How does an antibody grip a helical surface where greasy side chains sit among long, positively charged ones? It has to cover leucine, isoleucine and aromatic rings while leaving partners, or water, for the polar groups between them. That is the problem posed by our target, a DUF982 domain-containing protein from Rhizobium.

Here is the target: MGSVINVGFSLIWETPVVIHKGDFCTRAIDGPREALRYLQRDFGRRSGQLYWSAVYSCMMALRYRSAPELARKYFIIACGSARIDVD

And here is the starting antibody Fv: VH: QVQLVQSGAEVKKPGASVKVSCKASGYSFTSAYFHWVRQAPGQGLEWMGTIDPLIGFKNYAQKFQGRVSMTRDTSTSTVYMELSSLRYEDTAVYYCARTDIDIPDDPDTISDDTLEYWGQGTLVTVSS VL: QSVLTQPASVSGSPGQSITISCTGTSSDVGDFDYVSWYQQHPGKAPKLMIYEDSKRASGVSSRFSGSKSGNTASLTISGLQAEDEADYYCFSYANREDGVFGGGTKLTVL

Computed backbone of the complex, before any changes:
């Protein structure tokens, strides 16, 4: 696993998380930075342990440049708990 | 089968600290959140906070910030709650509880409001 | 800040239906997260009955049902039985605050 090098501490997931509304893809989240923005700006259910674990894991991945795929896993879990359709 | 076994009853003086343990068995320790909930005599349930033992994330109820510390030991599958600067009003039964976070192939079944497995409770009495 | 208000007690006769309410004190409609319900008999640990507002936990009788409308969740017990006599608590992560239990409701079966 490894990140594609870009400016600063950004990390990219090997497979983006794709958010759907009905049959349509509305957004692709490609890493912990965009996931964190989504969690903090666009996420309806911004409470509960699964939400906070997703925020925490994305922050830790960005801060320490480690475990980006664990952050992806927690992001998917948080989406599921909020009943947001993802791939 | 999941079982949560807590440490035994304790009597403490005001100003002391208490550390309650909760040993989990019958499952993967790092695939769950652990909650601590207390109940003073004749009173309702009070949520104290959680620990996610996989990533070390801890979320403490605001009322207990600065007095509570939750830790884990993955080698013994045990979570701990330590409450410091004890007062008489801290006399209560302290419960650990578990929420599973294992992802099946269907994340729509995952919920964090499911304190499904509970320990037997630990009575902590604060008296002089 | 958020408080989940429950009636202190409710009662019913065997075979009747009763409903226990759980109302958030926040003015923010729809800010409540999922609500779960717990049953506690004297001297015992709580037992999960309902989660995600209306889903029954494994092994829980179909006599127990949950619902939520606006800022109020409800636990309904139909076909009331003596063994249902217990304390009942709601729980939620309302308003981005800590997890919060309601104050509890003592159900008496007469």
């Amino acid at each position: 696993m490894g990140s594609v090098i870009n400016v600063g501490f950004s990390l990219i997931w090997e497979t983006p998380v794709v958010i759907h509304k009905g049959d349509f893809c509305t957004r692709a989240i490609d890493g912990p930075r965009e996931a964190l923005r989504y969690l903090q700006r666009d996420f309806g259910r911004r409470s509960g342990q699964l939400y906070w674990s997703a925020v925490y894991s994305c922050m830790m991945a960005l801060r320490y440049r480690s475990a980006p795929e664990l952050a992806r896993k927690y992001f998917i879990i948080a989406c599921g708990s909020a009943r947001i359709d993802v791939d | 089968q999941v079982q949560l076994v807590q440490s035994g009853a304790e009597v403490k003086k005001p100003g002391a600290s208490v550390k309650v343990s909760c040993k989990a068995s019958g499952y993967s320790f790092t695939s769950a959140y652990f909650h601590w909930v207390r109940q003073a005599p004749g009173q309702g349930l009070e949520w104290m906070g959680t620990i996610d033992p996989l990533i070390g994330f801890k979320n403490y109820a605001q009322k207990f910030q600065g007095r509570v510390s939750m830790t884990r030991d993955t080698s013994t599958s045990t979570v701990y709650m330590e409450l410091s600067s004890l007062r008489y009003e801290d006399t209560a039964v302290y419960y650990c509880a578990r929420t599973d976070i294992d992802i099946p192939d269907d994340p729509d079944t995952i919920s964090d409001d499911t304190l499904e497995y509970w320990g037997q409770g630990t009575l902590v009495t604060v008296s002089s | 800040q958020s408080v989940l208000t429950q009636p202190a007690s409710v009662s019913g006769s065997p075979g009747q239906s009763i409903t226990i309410s759980c109302t958030g004190t926040s003015s923010d409609v729809g800010d409540f997260d999922y609500v779960s319900w717990y049953q506690q008999h004297p001297g015992k640990a709580p037992k999960l009955m309902i989660y995600e507002d209306s889903k029954r936990a494994s092994g829980v009788s179909s006599r127990f049902s949950g619902s939520k409308s606006g800022n109020t969740a409800s636990l309904t017990i139909s076909g009331l039985q003596a063994e249902d006599e217990a304390d009942y608590y709601c729980f939620s992560y309302a308003n981005r605050e800590d997890g919060v239990f309601g104050g509890g409701t003592k159900l008496t079966v007469l």

All the structures are computed, and each change in binding is a model's judgment of the interface, with nothing measured. Antibody residues carry HC or LC, for heavy or light chain, and are numbered sequentially along each; unprefixed residues belong to the target. We compare each variant with the template, the best design so far.

We begin with HC F57H and HC N59D, which together give a large predicted loss. In the template's CDR-H2, HC F57 lies against target W52 and Y56, while HC N59 grazes Q49 and W52. The variant has no reliable pose. Added polarity and charge may suit this aromatic patch poorly, but we cannot separate the edits.

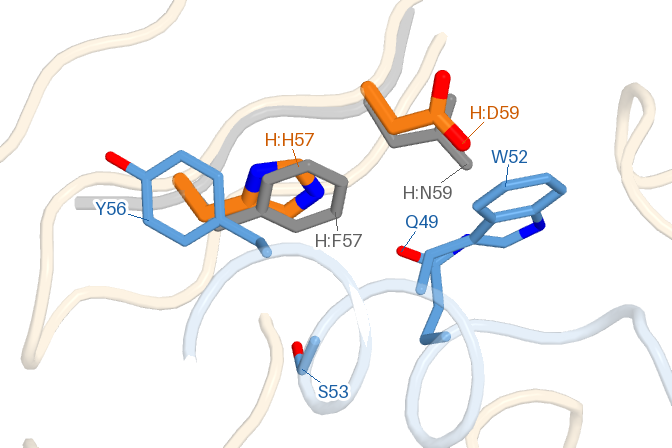
HC F57H and HC N59D, laid onto the template's pose near target Q49, W52, S53 and Y56, with old side chains gray, new ones orange and the target blue. The close-ups each come from a single predicted structure, whose polar contacts are dashed; the text follows the consensus of the predictions, so the two can differ.

On the light chain, LC D33E with LC Y93F is predicted to be strongly deleterious. LC D33 normally forms a salt bridge with R45 and a hydrogen bond with S47, and LC Y93 rests on G48 and Q49. Again the model cannot place the antibody with confidence, so the longer acid, the missing hydroxyl or both could be responsible.

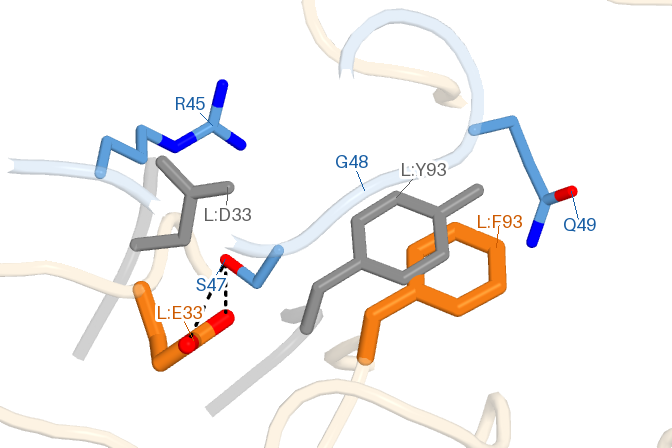
LC Y93F and LC D33E, with target R45, S47, G48 and Q49.

Next, HC Y33F with LC D98A is predicted to be beneficial. In CDR-H1, the phenylalanine keeps the tyrosine's packing on Q49, L50 and S53 but gives up its hydrogen bonds to S53 and the Q49 backbone. LC A98 brushes W52, where the aspartate had no steady contact. Perhaps this region prefers less polar partners, though neither edit can claim the credit alone. Both enter the template.

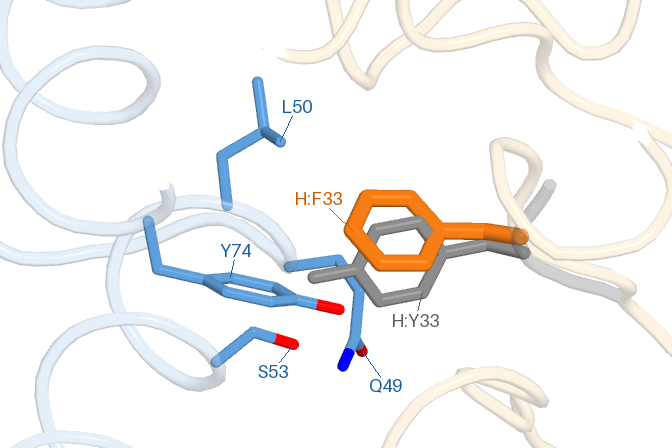
HC Y33F, with target Q49, L50, S53 and Y74.

Pairing HC F57N with LC E97F brings a large predicted loss. The first edit removes the ring that meets W52 and Y56; the second puts a bulky ring where glutamate only skims W52. Lost packing and crowding are both plausible, but there is no trustworthy pose to inspect.

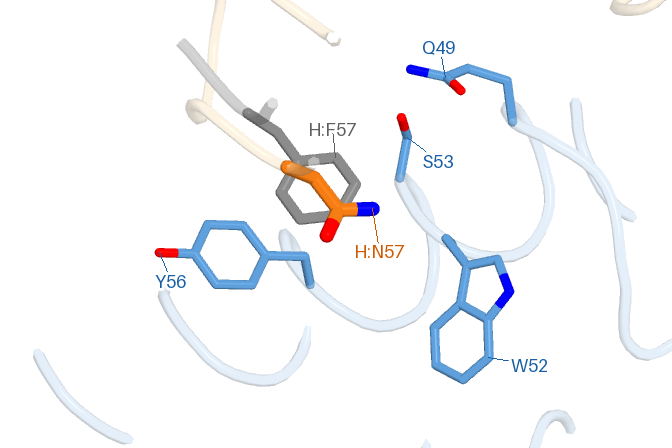
HC F57N, with target Q49, W52, S53 and Y56.

LC F32L and LC A98G together yield a predicted gain. In CDR-L1, the leucine makes no steady contact where phenylalanine touched G44 and R45, and LC G98 brushes W52 just as alanine did. These contacts do not explain the improvement. We carry both edits forward.

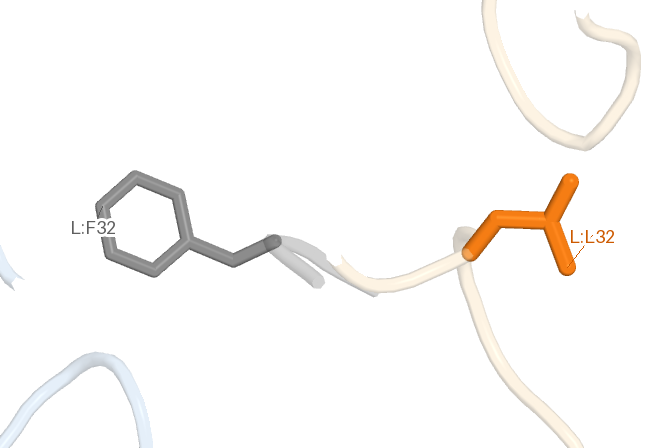
LC F32L, with the old binder laid onto the new pose and no target residue close enough to draw.

Now take HC P104S, in CDR-H3: the predicted gain is large. The proline had no steady contact, and serine only grazes K73, so look at the neighbors. HC D105 now forms a salt bridge with R72 and packs on K73, while HC I103 reaches Y74. Removing proline's backbone constraint probably lets the loop settle against the helix. The serine joins the template.

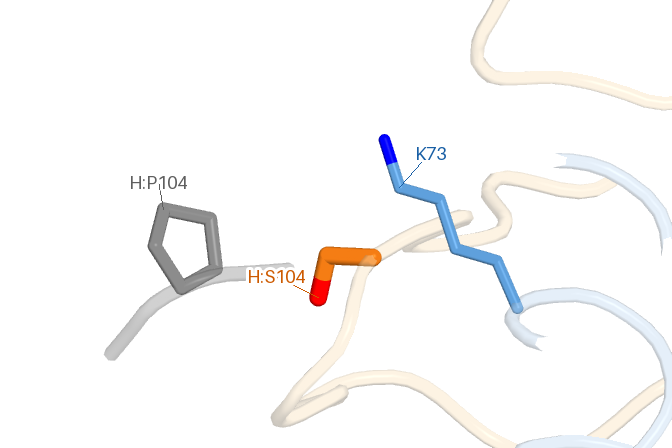
HC P104S beside target K73, with the old binder laid onto the new pose.

What about restoring the tyrosine with HC F33Y? That is predicted to be strongly deleterious. Its hydrogen bonds to S53 and the Q49 backbone return, but HC D52 loses its own bond to S53, HC I55 leaves S53, and HC I103 leaves Y74. The hydroxyl seems to compete with a better arrangement around it. This single edit favors phenylalanine here, and shows that a new hydrogen bond can have a price.

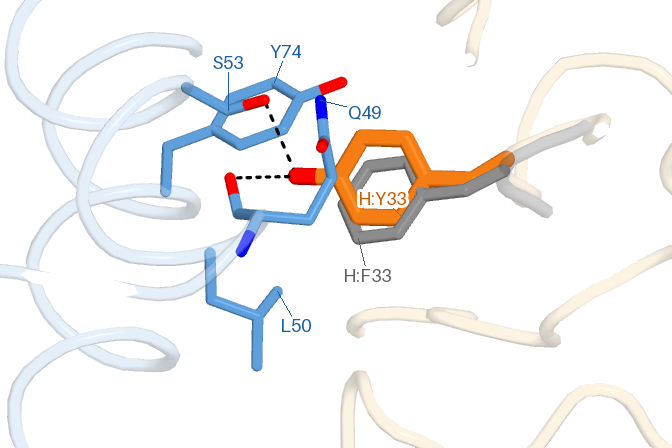
HC F33Y, with target Q49, L50, S53 and Y74.

With HC L54V and LC Y34T, we get a large predicted loss. The shorter HC V54 touches L70 instead of Y74. In the template, LC Y34 packs on R45 and R83 and hydrogen-bonds to R83 and the S81 backbone; threonine scarcely reaches R45. The HC D105 salt bridge also disappears. Either shortening could matter.

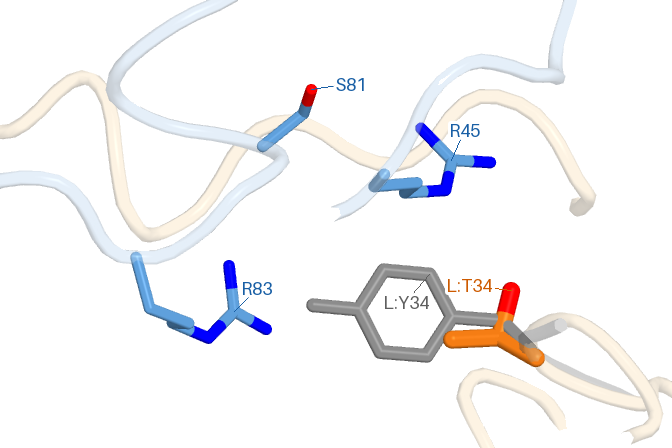
LC Y34T, with target R45, S81 and R83.

HC I110L merely moves a methyl branch, and it is predicted to be deleterious. Isoleucine covers I77 and G80, whereas leucine keeps only I77. Elsewhere in CDR-H3, HC I101 lets go of L50 and HC D105 stops packing on K73. Shape apparently matters here, even at equal size.

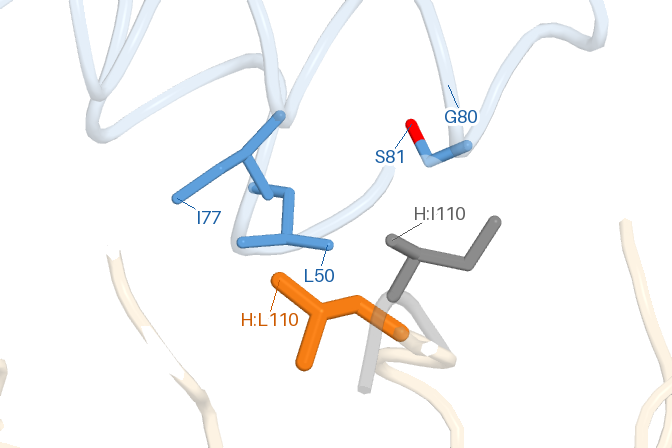
HC I110L, with target L50, I77, G80 and S81.

Combining HC I55T with HC S104W produces a large predicted loss. Threonine retains the isoleucine's contacts with Y56 and Y74 but drops S53. Tryptophan packs on K73, which serine hardly touched, yet the HC D105 bridge to R72 breaks, and HC D52 loses its bond to S53 and its packing on Y74. Both loops seem disturbed, so the blame stays unassigned.

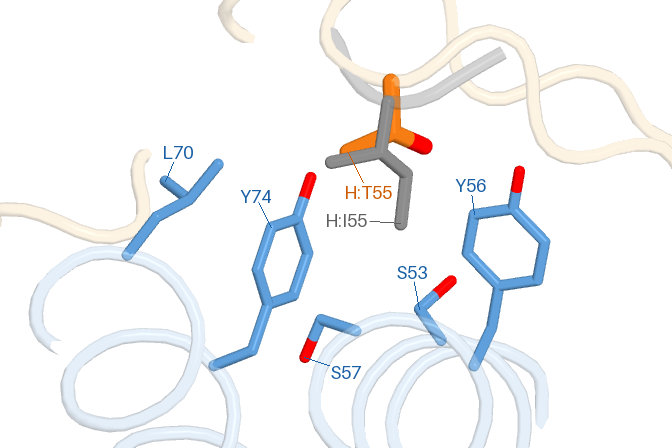
HC I55T, with target S53, Y56, S57, L70 and Y74.

HC I55M plus HC I103N is predicted to be severely deleterious. The original isoleucines flank Y74, with HC I55 also touching S53 and Y56, and HC I103 touching K73 and I77. No dependable pose emerges. A flexible methionine, a polar asparagine or both may spoil that nonpolar fit.

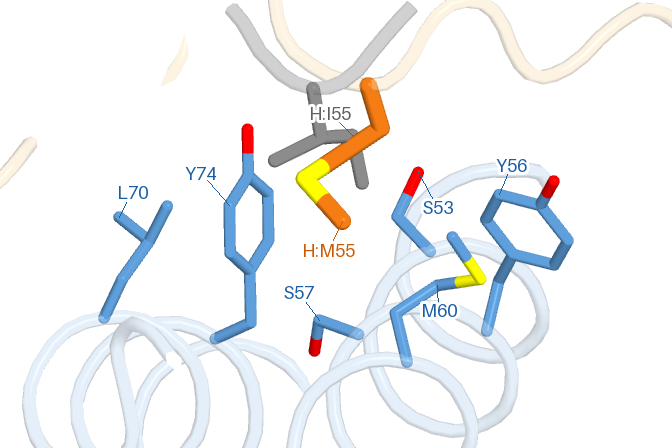
HC I55M, with target S53, Y56, S57, M60, L70 and Y74.

Adding a hydroxyl through HC F57Y causes a large predicted loss. The ring still meets W52 and Y56 but leaves S53, and in CDR-H3 the contacts of HC D105 with R72 and K73, and of HC I110 with G80, vanish. Accommodating the hydroxyl may shift the whole antibody. The histidine and asparagine variants also fit a preference for a nonpolar ring, although each carried another edit.

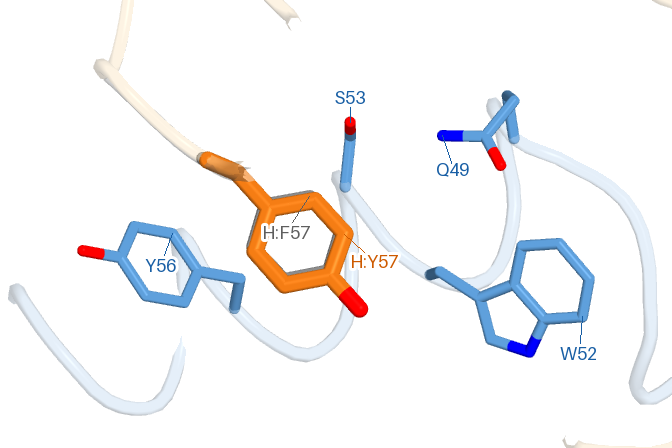
HC F57Y, with target Q49, W52, S53 and Y56.

Nearby, HC N59S is predicted to be deleterious. Asparagine packs on W52 in this template; serine trades that for a hydrogen bond to Q49, and LC Y34 stops packing on R83. The new bond apparently fails to repay the lost packing.

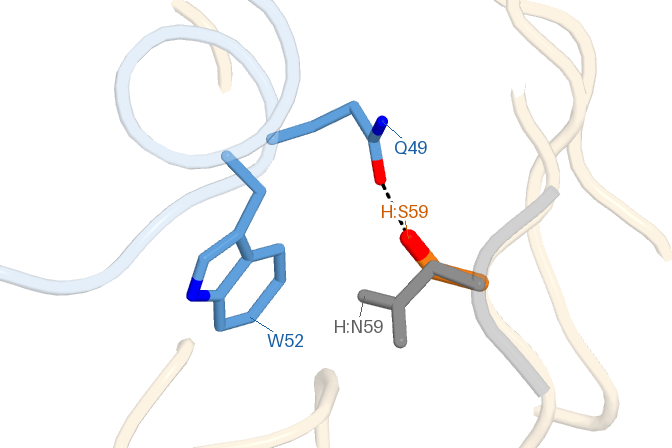
HC N59S, with target Q49 and W52.

For HC T50F with HC I101Y, the predicted loss is large. HC F50 keeps the contact with Q49 and adds W52, while HC Y101 stays on L50. New hydrogen bonds form to R83 and Q49, but HC I103 leaves Y74 and HC D105 leaves R72 and K73. The added bulk may push CDR-H3 out of its seat, though we cannot say which ring matters.

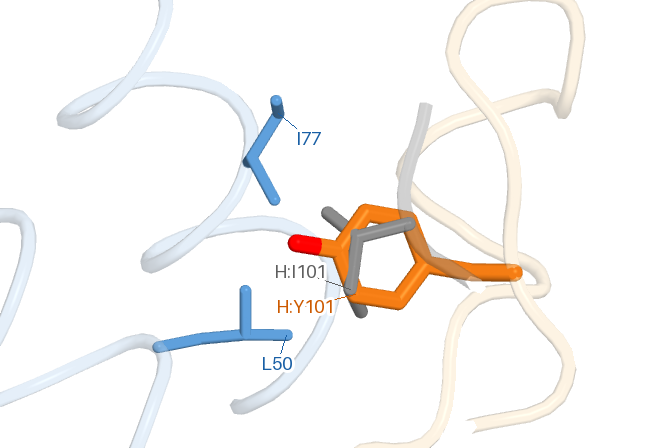
HC I101Y, with target L50 and I77.

HC I110R together with LC Y34N gives a predicted loss. Arginine keeps the contact with G80 but not I77, and brings positive charge to an already basic site. Asparagine only skims R45 and R83, without the tyrosine's hydrogen bonds. Either change could account for the result.

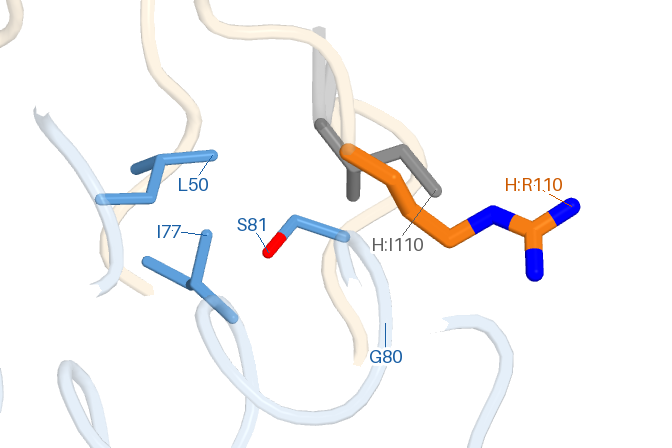
HC I110R, with target L50, I77, G80 and S81.

Our best design, then, carries HC Y33F, HC P104S, LC F32L and LC D98G. It shows a large predicted gain over the start, with a confidently modelled interface.

Here is its sequence: VH: QVQLVQSGAEVKKPGASVKVSCKASGYSFTSAFFHWVRQAPGQGLEWMGTIDPLIGFKNYAQKFQGRVSMTRDTSTSTVYMELSSLRYEDTAVYYCARTDIDISDDPDTISDDTLEYWGQGTLVTVSS VL: QSVLTQPASVSGSPGQSITISCTGTSSDVGDLDYVSWYQQHPGKAPKLMIYEDSKRASGVSSRFSGSKSGNTASLTISGLQAEDEADYYCFSYANREGGVFGGGTKLTVL

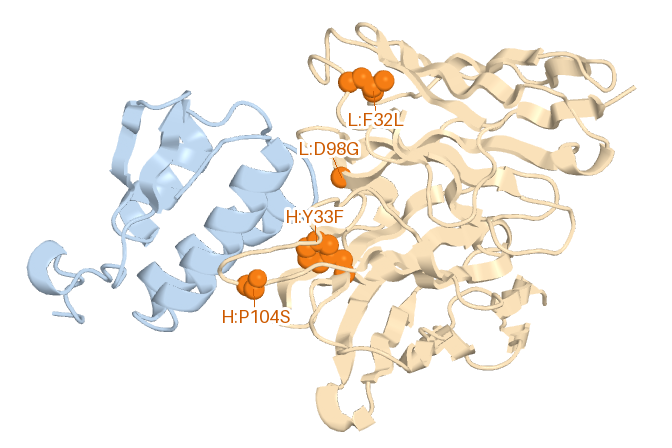
The whole final complex, with the target pale blue, the binder pale orange and the side chains that differ from the start as orange spheres.

So what does this target want? On its helices, the predictions favor closely fitted nonpolar side chains: phenylalanine at HC 33 against Q49, L50 and S53, phenylalanine at HC 57 against W52 and Y56, and isoleucine at HC 110 over I77 and G80. Asparagine is preferred to serine at HC 59. Paired edits give weaker support for keeping HC L54, HC I55, HC I101 and HC I103 around L50 and Y74.

Around that core, the favored model meets arginines with acids: HC D105 at R72, HC D112 and LC D33 at R45, and LC E52 at R83, with LC Y34 spanning R45 and R83. Serine at HC 104 appears to let CDR-H3 take up its position.

The predictions argue against proline at HC 104, hydroxyls on the rings at HC 33 and HC 57, and, more tentatively, extra bulk at HC 50 or HC 101. Above all, they favor edits that preserve the surrounding fit over edits that buy a new contact at its expense.